Designing a minibinder against a bacterial cytoplasmic protein

Our target is a bacterial cytoplasmic protein, or possibly one domain of it: MPDWQERLTQQLEPVLRQPDPRQQLSAYHDMPYAIFHYPPGEEFGVRQQISLLRTRLEQLGKRVTVISLAECLDAALEAEGMGPAALIDAEKSVGLEVTVDTIFQILSEYQPLDELVARRIPSDADPLRDLVFIVRAGALFPMYRTSALLEQLKGKVQVPAVLFYPGELDGAAGLRFMGVLDAEHNYRPKIF

Our starting binder has 64 residues: SEEELRALLKEFARSLRRLILSGKFLIMRVEEGADPDEFREMFDLFEAQAAELAETVKEIKEVL

Modelled complex:
Amino acid sequence: MPDWQERLTQQLEPVLRQPDPRQQLSAYHDMPYAIFHYPPGEEFGVRQQISLLRTRLEQLGKRVTVISLAECLDAALEAEGMGPAALIDAEKSVGLEVTVDTIFQILSEYQPLDELVARRIPSDADPLRDLVFIVRAGALFPMYRTSALLEQLKGKVQVPAVLFYPGELDGAAGLRFMGVLDAEHNYRPKIF
Amino acid sequence: SEEELRALLKEFARSLRRLILSGKFLIMRVEEGADPDEFREMFDLFEAQAAELAETVKEIKEVL
Repeated sequence: MPDWQERLTQQLEPVLRQPDPRQQLSAYHDMPYAIFHYPPGEEFGVRQQISLLRTRLEQLGKRVTVISLAECLDAALEAEGMGPAALIDAEKSVGLEVTVDTIFQILSEYQPLDELVARRIPSDADPLRDLVFIVRAGALFPMYRTSALLEQLKGKVQVPAVLFYPGELDGAAGLRFMGVLDAEHNYRPKIF
Repeated sequence: SEEELRALLKEFARSLRRLILSGKFLIMRVEEGADPDEFREMFDLFEAQAAELAETVKEIKEVL
């Protein structure tokens, strides 16, 4: 199997260079995204290569919007007054499990994560020019599953997108986590 | 610069908070006897967080 750097430059990048990459990223138009998985220990190296890839794509006239899930999480917590000191106090007061559930409730109801992601996409985004990279999915653990985000984004992302995921996609368990196992849905992102 | 250092220290605090929370969650799941199949994905995500923290610390040391 090619290493992640080869998969990025030889498999993902050629698709993203196309004038309209949507069909090559997903079988379905209502969520035109793909998943690029990488070894978790390579997080820093992947970020460096994403930055270089962005530069190359922008030289072709693409506009690449990078959306950090860590930044989305931080923004949601700040909006709800849950900075680091407040979270420490909450955990001492109500315990770990209630604190994790509270953050999940913030990201689900009060500061919906899917809306925070969608709002970061330019309002004038054009699927023939714009690309979205969703990064730093590891920051959501253990408060919010990436598969839940992908399900909530259905119908909300109208431009080609790539989710960069730190982990191996082994067998049915990995596919189920990424939200591809619902038999009533014909939704199938391409996995790079 | 002092501005760069202050930004890195804020990122360090956020990254460390995430890792501590994740670590406590993992400890809880170990003590509850969670299914081994659950740990593969959890450790992948935890490892990504640890890599972030390690790099942030390295960057801080370069500007101290």

The binder lays two helices across the site. The first runs past target D74, P84, E91 and L96, and the second past target P40, F44, R47 and Y165. Both meet a target loop carrying G138, A139, F141 and P142, which offers nonpolar side chains as well as backbone groups for hydrogen bonding.

All the structures and outcomes here are computed, not measured. At each step we mutate the binder and compare it with the running best, which at first is the starting design.

Step 1. Scoring F25Y with E52T suggests better binding to the target. Binder Y25 rests against target F141 and P142, as the phenylalanine did. At binder position 52, salt bridges to target R47 and R136 give way to a hydrogen bond from the short, neutral threonine to R47. We cannot tell which mutation helps, and both enter the running best.

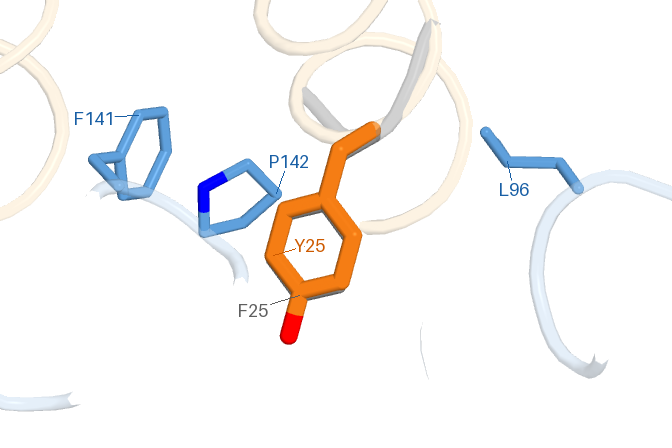
F25Y beside target L96, F141 and P142, with the old side chain in gray, the new one in orange and target residues in blue. Each close-up shows one of several predicted models, with close polar atoms joined by dashes; the discussion ignores those that don't recur across predictions.

Step 2. Under Y25N and A48M, predicted binding is far worse. The binder can no longer be placed reliably, so we have only the old contacts to reason from. Asparagine removes the ring that covered target F141 and P142, while methionine may be too long for the space alanine fills against target P166. We keep neither.

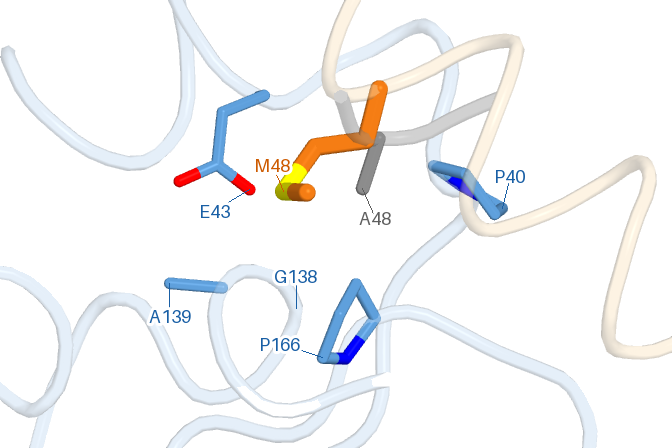
A48M among target P40, E43, G138, A139 and P166.

Step 3. Binding with R14S and L26I is predicted to hold. Serine gives up the arginine's salt bridge to target D74 and scarcely reaches that residue, while binder I26 takes over the leucine's contact with target F141. The salt bridge may be dispensable, unless the isoleucine offsets its loss. The running best stays as it is.

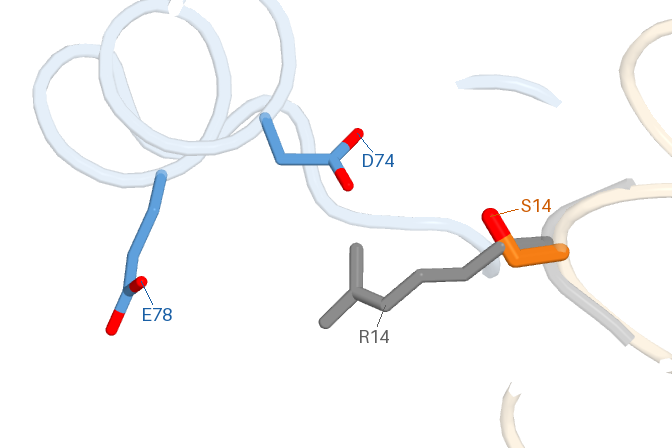
R14S near target D74 and E78.

Step 4. Modelling S22N with E47L suggests much poorer binding, and yields no trustworthy arrangement of the complex. Beforehand, binder S22 hydrogen bonds to the backbone of target F141, and binder E47 to that of target G41. Leucine's side chain cannot make such a bond, and asparagine may crowd the spot where serine fits. Both are dropped.

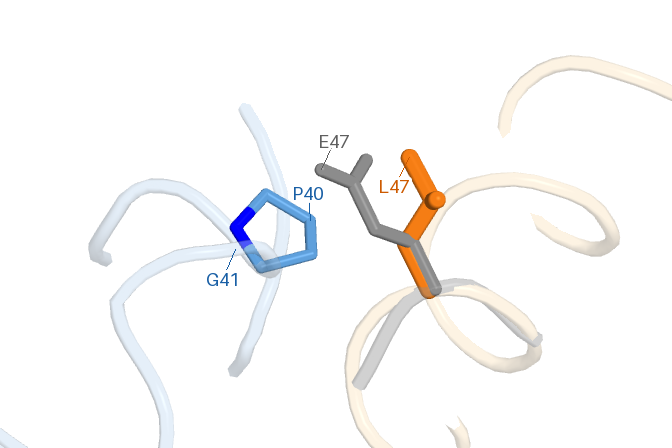
E47L beside target P40 and G41.

Step 5. Under R17V and L26I, predicted binding is better. Binder R17 leaned only on target P84, whereas valine nestles against P84, L87 and I88, a nonpolar patch that suits a compact, branched side chain. Binder I26 again touches target F141. Since L26I also appears in the neutral step 3, valine is the likelier contributor, though it is not tested alone. Both go forward.

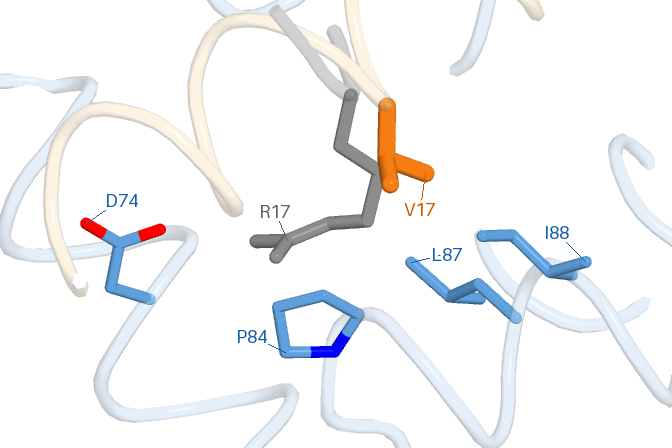
R17V with target D74, P84, L87 and I88.

Step 6. Binding with E11W, M42F and D44N is expected to worsen. Binder W11 touches target A70 and escapes the like charge of target D74, but forfeits a salt bridge to target R136. Binder F42 stays on target F141, and binder N44 loses the aspartate's hydrogen bond to the backbone of target E168. Either lost polar contacts or added bulk could be responsible, and we keep none of the three.

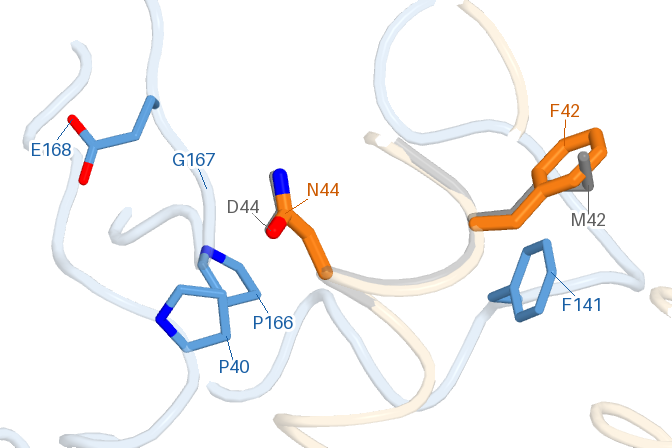
D44N and M42F with target P40, F141, P166, G167 and E168.

Step 7. Scoring F39I, A51V and E55Q suggests better binding. Where binder A51 only grazed the surface, valine sits against target E43 and F44, plausibly filling a small gap. Binder Q55 keeps the contact with target F44 while shedding a negative charge, and binder position 39 has no stable contact with the target before or after. The three join the running best as a group.

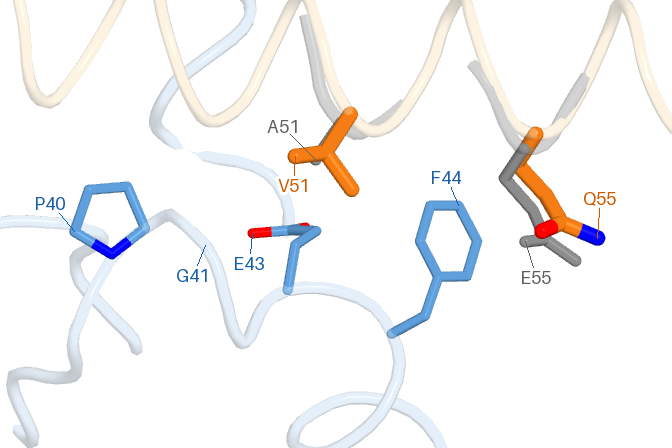
A51V and E55Q beside target P40, G41, E43 and F44.

Step 8. Under E41D and D44S, predicted binding is essentially unaffected. Binder position 41 trades a hydrogen bond to target Y165 for a salt bridge to target R176. The small binder S44 merely brushes target P40 and G167 and lacks the bond to target E168. The gain and losses may cancel, or these contacts may matter little. The running best is unchanged.

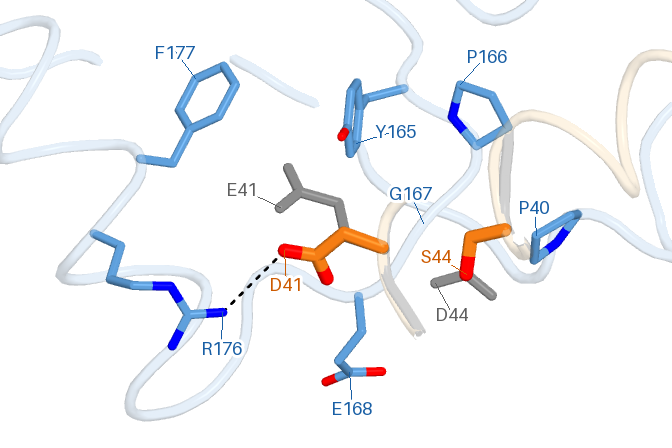
D44S and E41D near target P40, Y165, G167, E168 and R176.

Step 9. Binding with S22W and M42W worsens sharply in the prediction. Binder W22 keeps the backbone hydrogen bond to target F141 and also reaches target I103, P142 and M143, while binder W42 still touches F141. Yet binder Y25 and Q49 both lose their contacts with target F141. Two large rings probably push their neighbours off this loop, and both mutations are discarded.

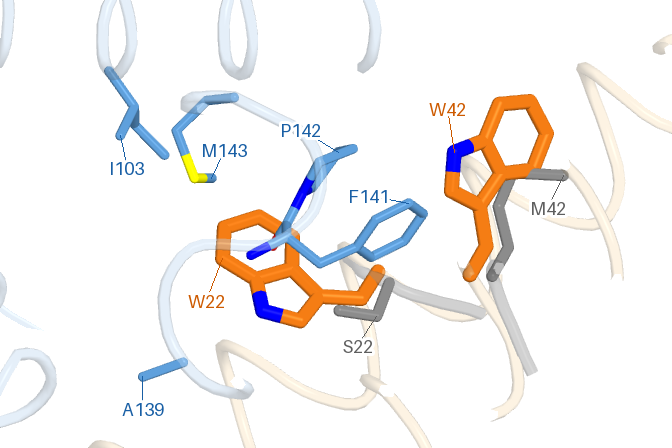
S22W and M42W around target I103, A139, F141, P142 and M143.

Step 10. Scoring E11D with L21Y suggests unchanged binding. Binder D11 withdraws from the like charge of target D74. Binder Y21 extends the leucine's contact with target E91 to target L87, L96, T99 and M143, and hydrogen bonds to the L87 backbone. However, binder K24 and M28 come away from target L96, which may offset the gain. Neither mutation is retained.

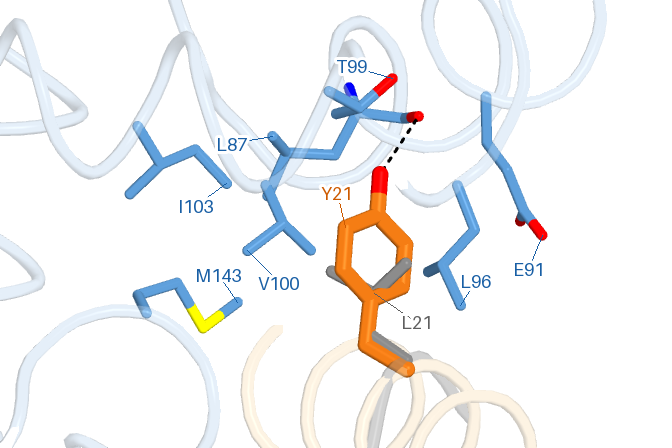
L21Y among target L87, E91, L96, T99 and M143.

Step 11. Under L21F and E47F, computed binding is about the same. Binder F21 lies against target L87, E91, L96 and T99, and once more binder M28 loses L96, so a ring here seems to exchange one contact for another. Binder F47 stays on target P40 and G41 without the glutamate's hydrogen bond. We stay with the design from step 7.

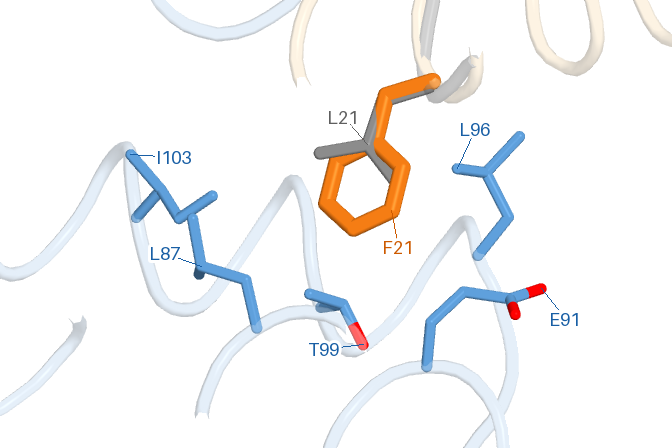
L21F among target L87, E91, L96, T99 and I103.

Step 12. Binding with M28K, L45N and T52E is predicted to worsen greatly. Binder K28 forms a salt bridge to target E97 but leaves target L96, and binder E52 regains the bridges to target R47 and R136. Binder N45 bonds to the backbone of target G138, abandoning the leucine's packing against target F141 and Y165. Binder S22 also loses its hydrogen bond to target F141, and binder I26 its packing there. Charge pairs apparently cannot make up for a disturbed nonpolar centre, and the set is dropped.

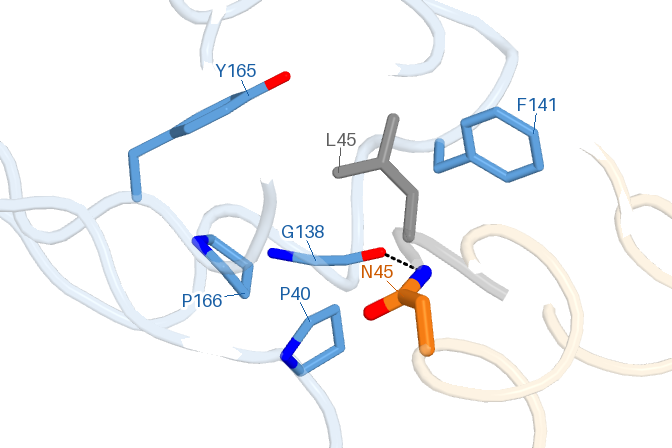
L45N with target P40, G138, F141, Y165 and P166.

Step 13. Modelling R18L, D37E and L45I suggests poorer binding. Binder L18 can make neither the arginine's salt bridge to target D74 nor its hydrogen bond to the backbone of target A139. Binder I45 keeps target F141 but shifts from target Y165 to G138, and binder E37 makes no lasting contact. The losses at either 18 or 45 could explain the result, and nothing carries forward.

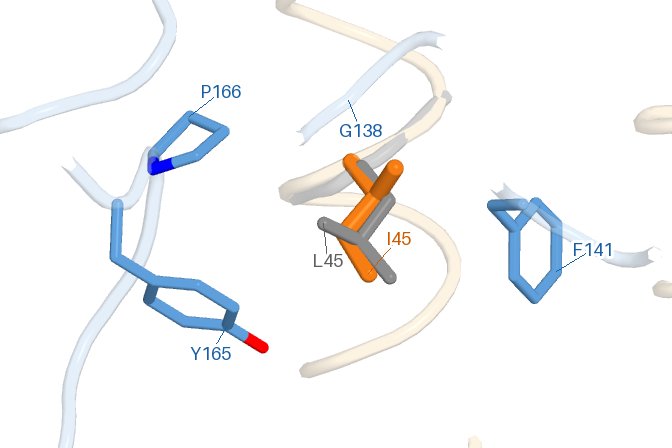
L45I beside target G138, F141, Y165 and P166.

Step 14. Under S22I, Y25W and D44W, predicted binding is far worse. Binder I22 lacks the hydroxyl that bonded to target F141, and binder W44 keeps only target P40. Binder W25 reaches further, to target L96 and V100, but binder I26 slips off target F141 and binder L45 off target Y165. As in step 9, extra bulk seems to unseat the neighbours. The running best stands.

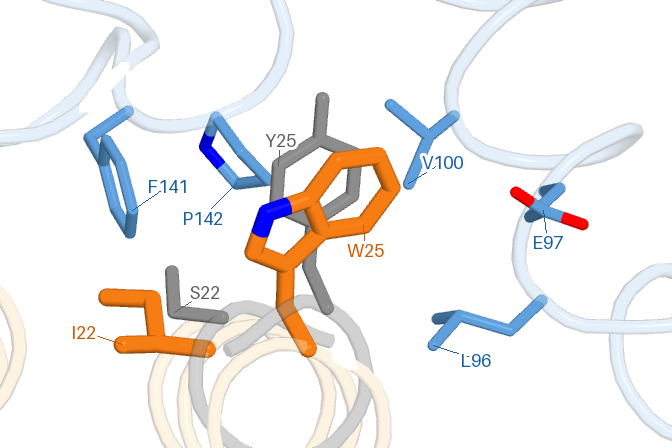
Y25W and S22I with target L96, E97, V100, F141 and P142.

Step 15. Binding with R18Q, Q49V and Q55Y is expected to worsen. Binder Q18 hydrogen bonds to the backbone of target G138, A139 and F141, but has no salt bridge to target D74. Binder V49 loses the glutamine's bonds to that same loop, and binder S22 loses its bond too. Binder Y55 remains on target F44. The new bonds seem not to replace the old network, and these mutations are left behind.

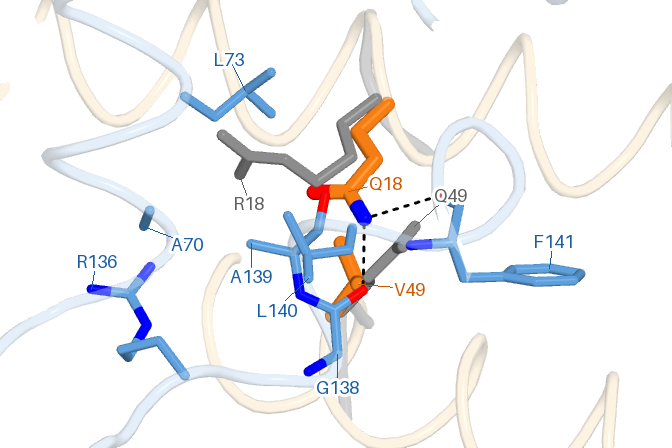
R18Q and Q49V near target R136, G138, A139, L140 and F141.

The best design overall is the one from step 7, carrying R17V, F25Y, L26I, F39I, A51V, E52T and E55Q. It is predicted to bind far better than the start, with a confidently modelled interface.

Here is its sequence: SEEELRALLKEFARSLVRLILSGKYIIMRVEEGADPDEIREMFDLFEAQAVTLAQTVKEIKEVL

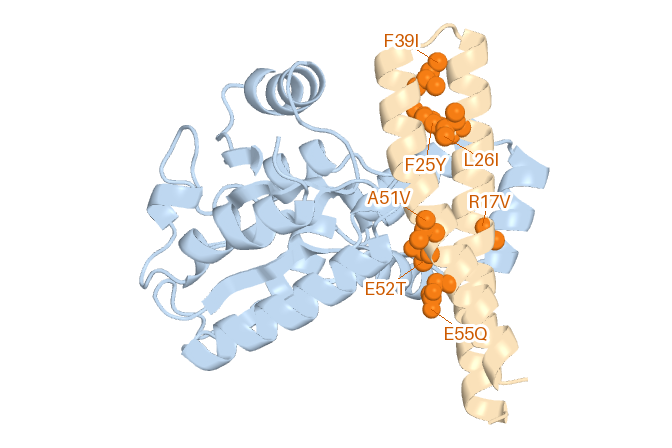
The whole final complex, with the target in pale blue, the binder in pale orange and side chains that differ from the start as orange spheres.

So what does this target want? Because the mutations come in groups, our reading of each position is an inference. The predictions favor a nonpolar collar around target F141, made of binder Y25, I26, M42 and L45, with L45 also reaching target Y165. They favor hydrogen bonds to that loop's backbone from a small serine at binder position 22, glutamine at 49 and arginine at 18, which also pairs with target D74. On the flanks, they favor valine at binder position 17 against target P84, L87 and I88, valine at 51 against target E43 and F44, and neutral polar residues at 52 and 55.

Binder positions 14, 21, 41, 44 and 47 accept some substitutions without predicted gain. What the predictions disfavor is enlarging binder position 22, putting asparagine at 25 or 45, removing the polar groups at 18 and 49, and crowding target F141 with tryptophans.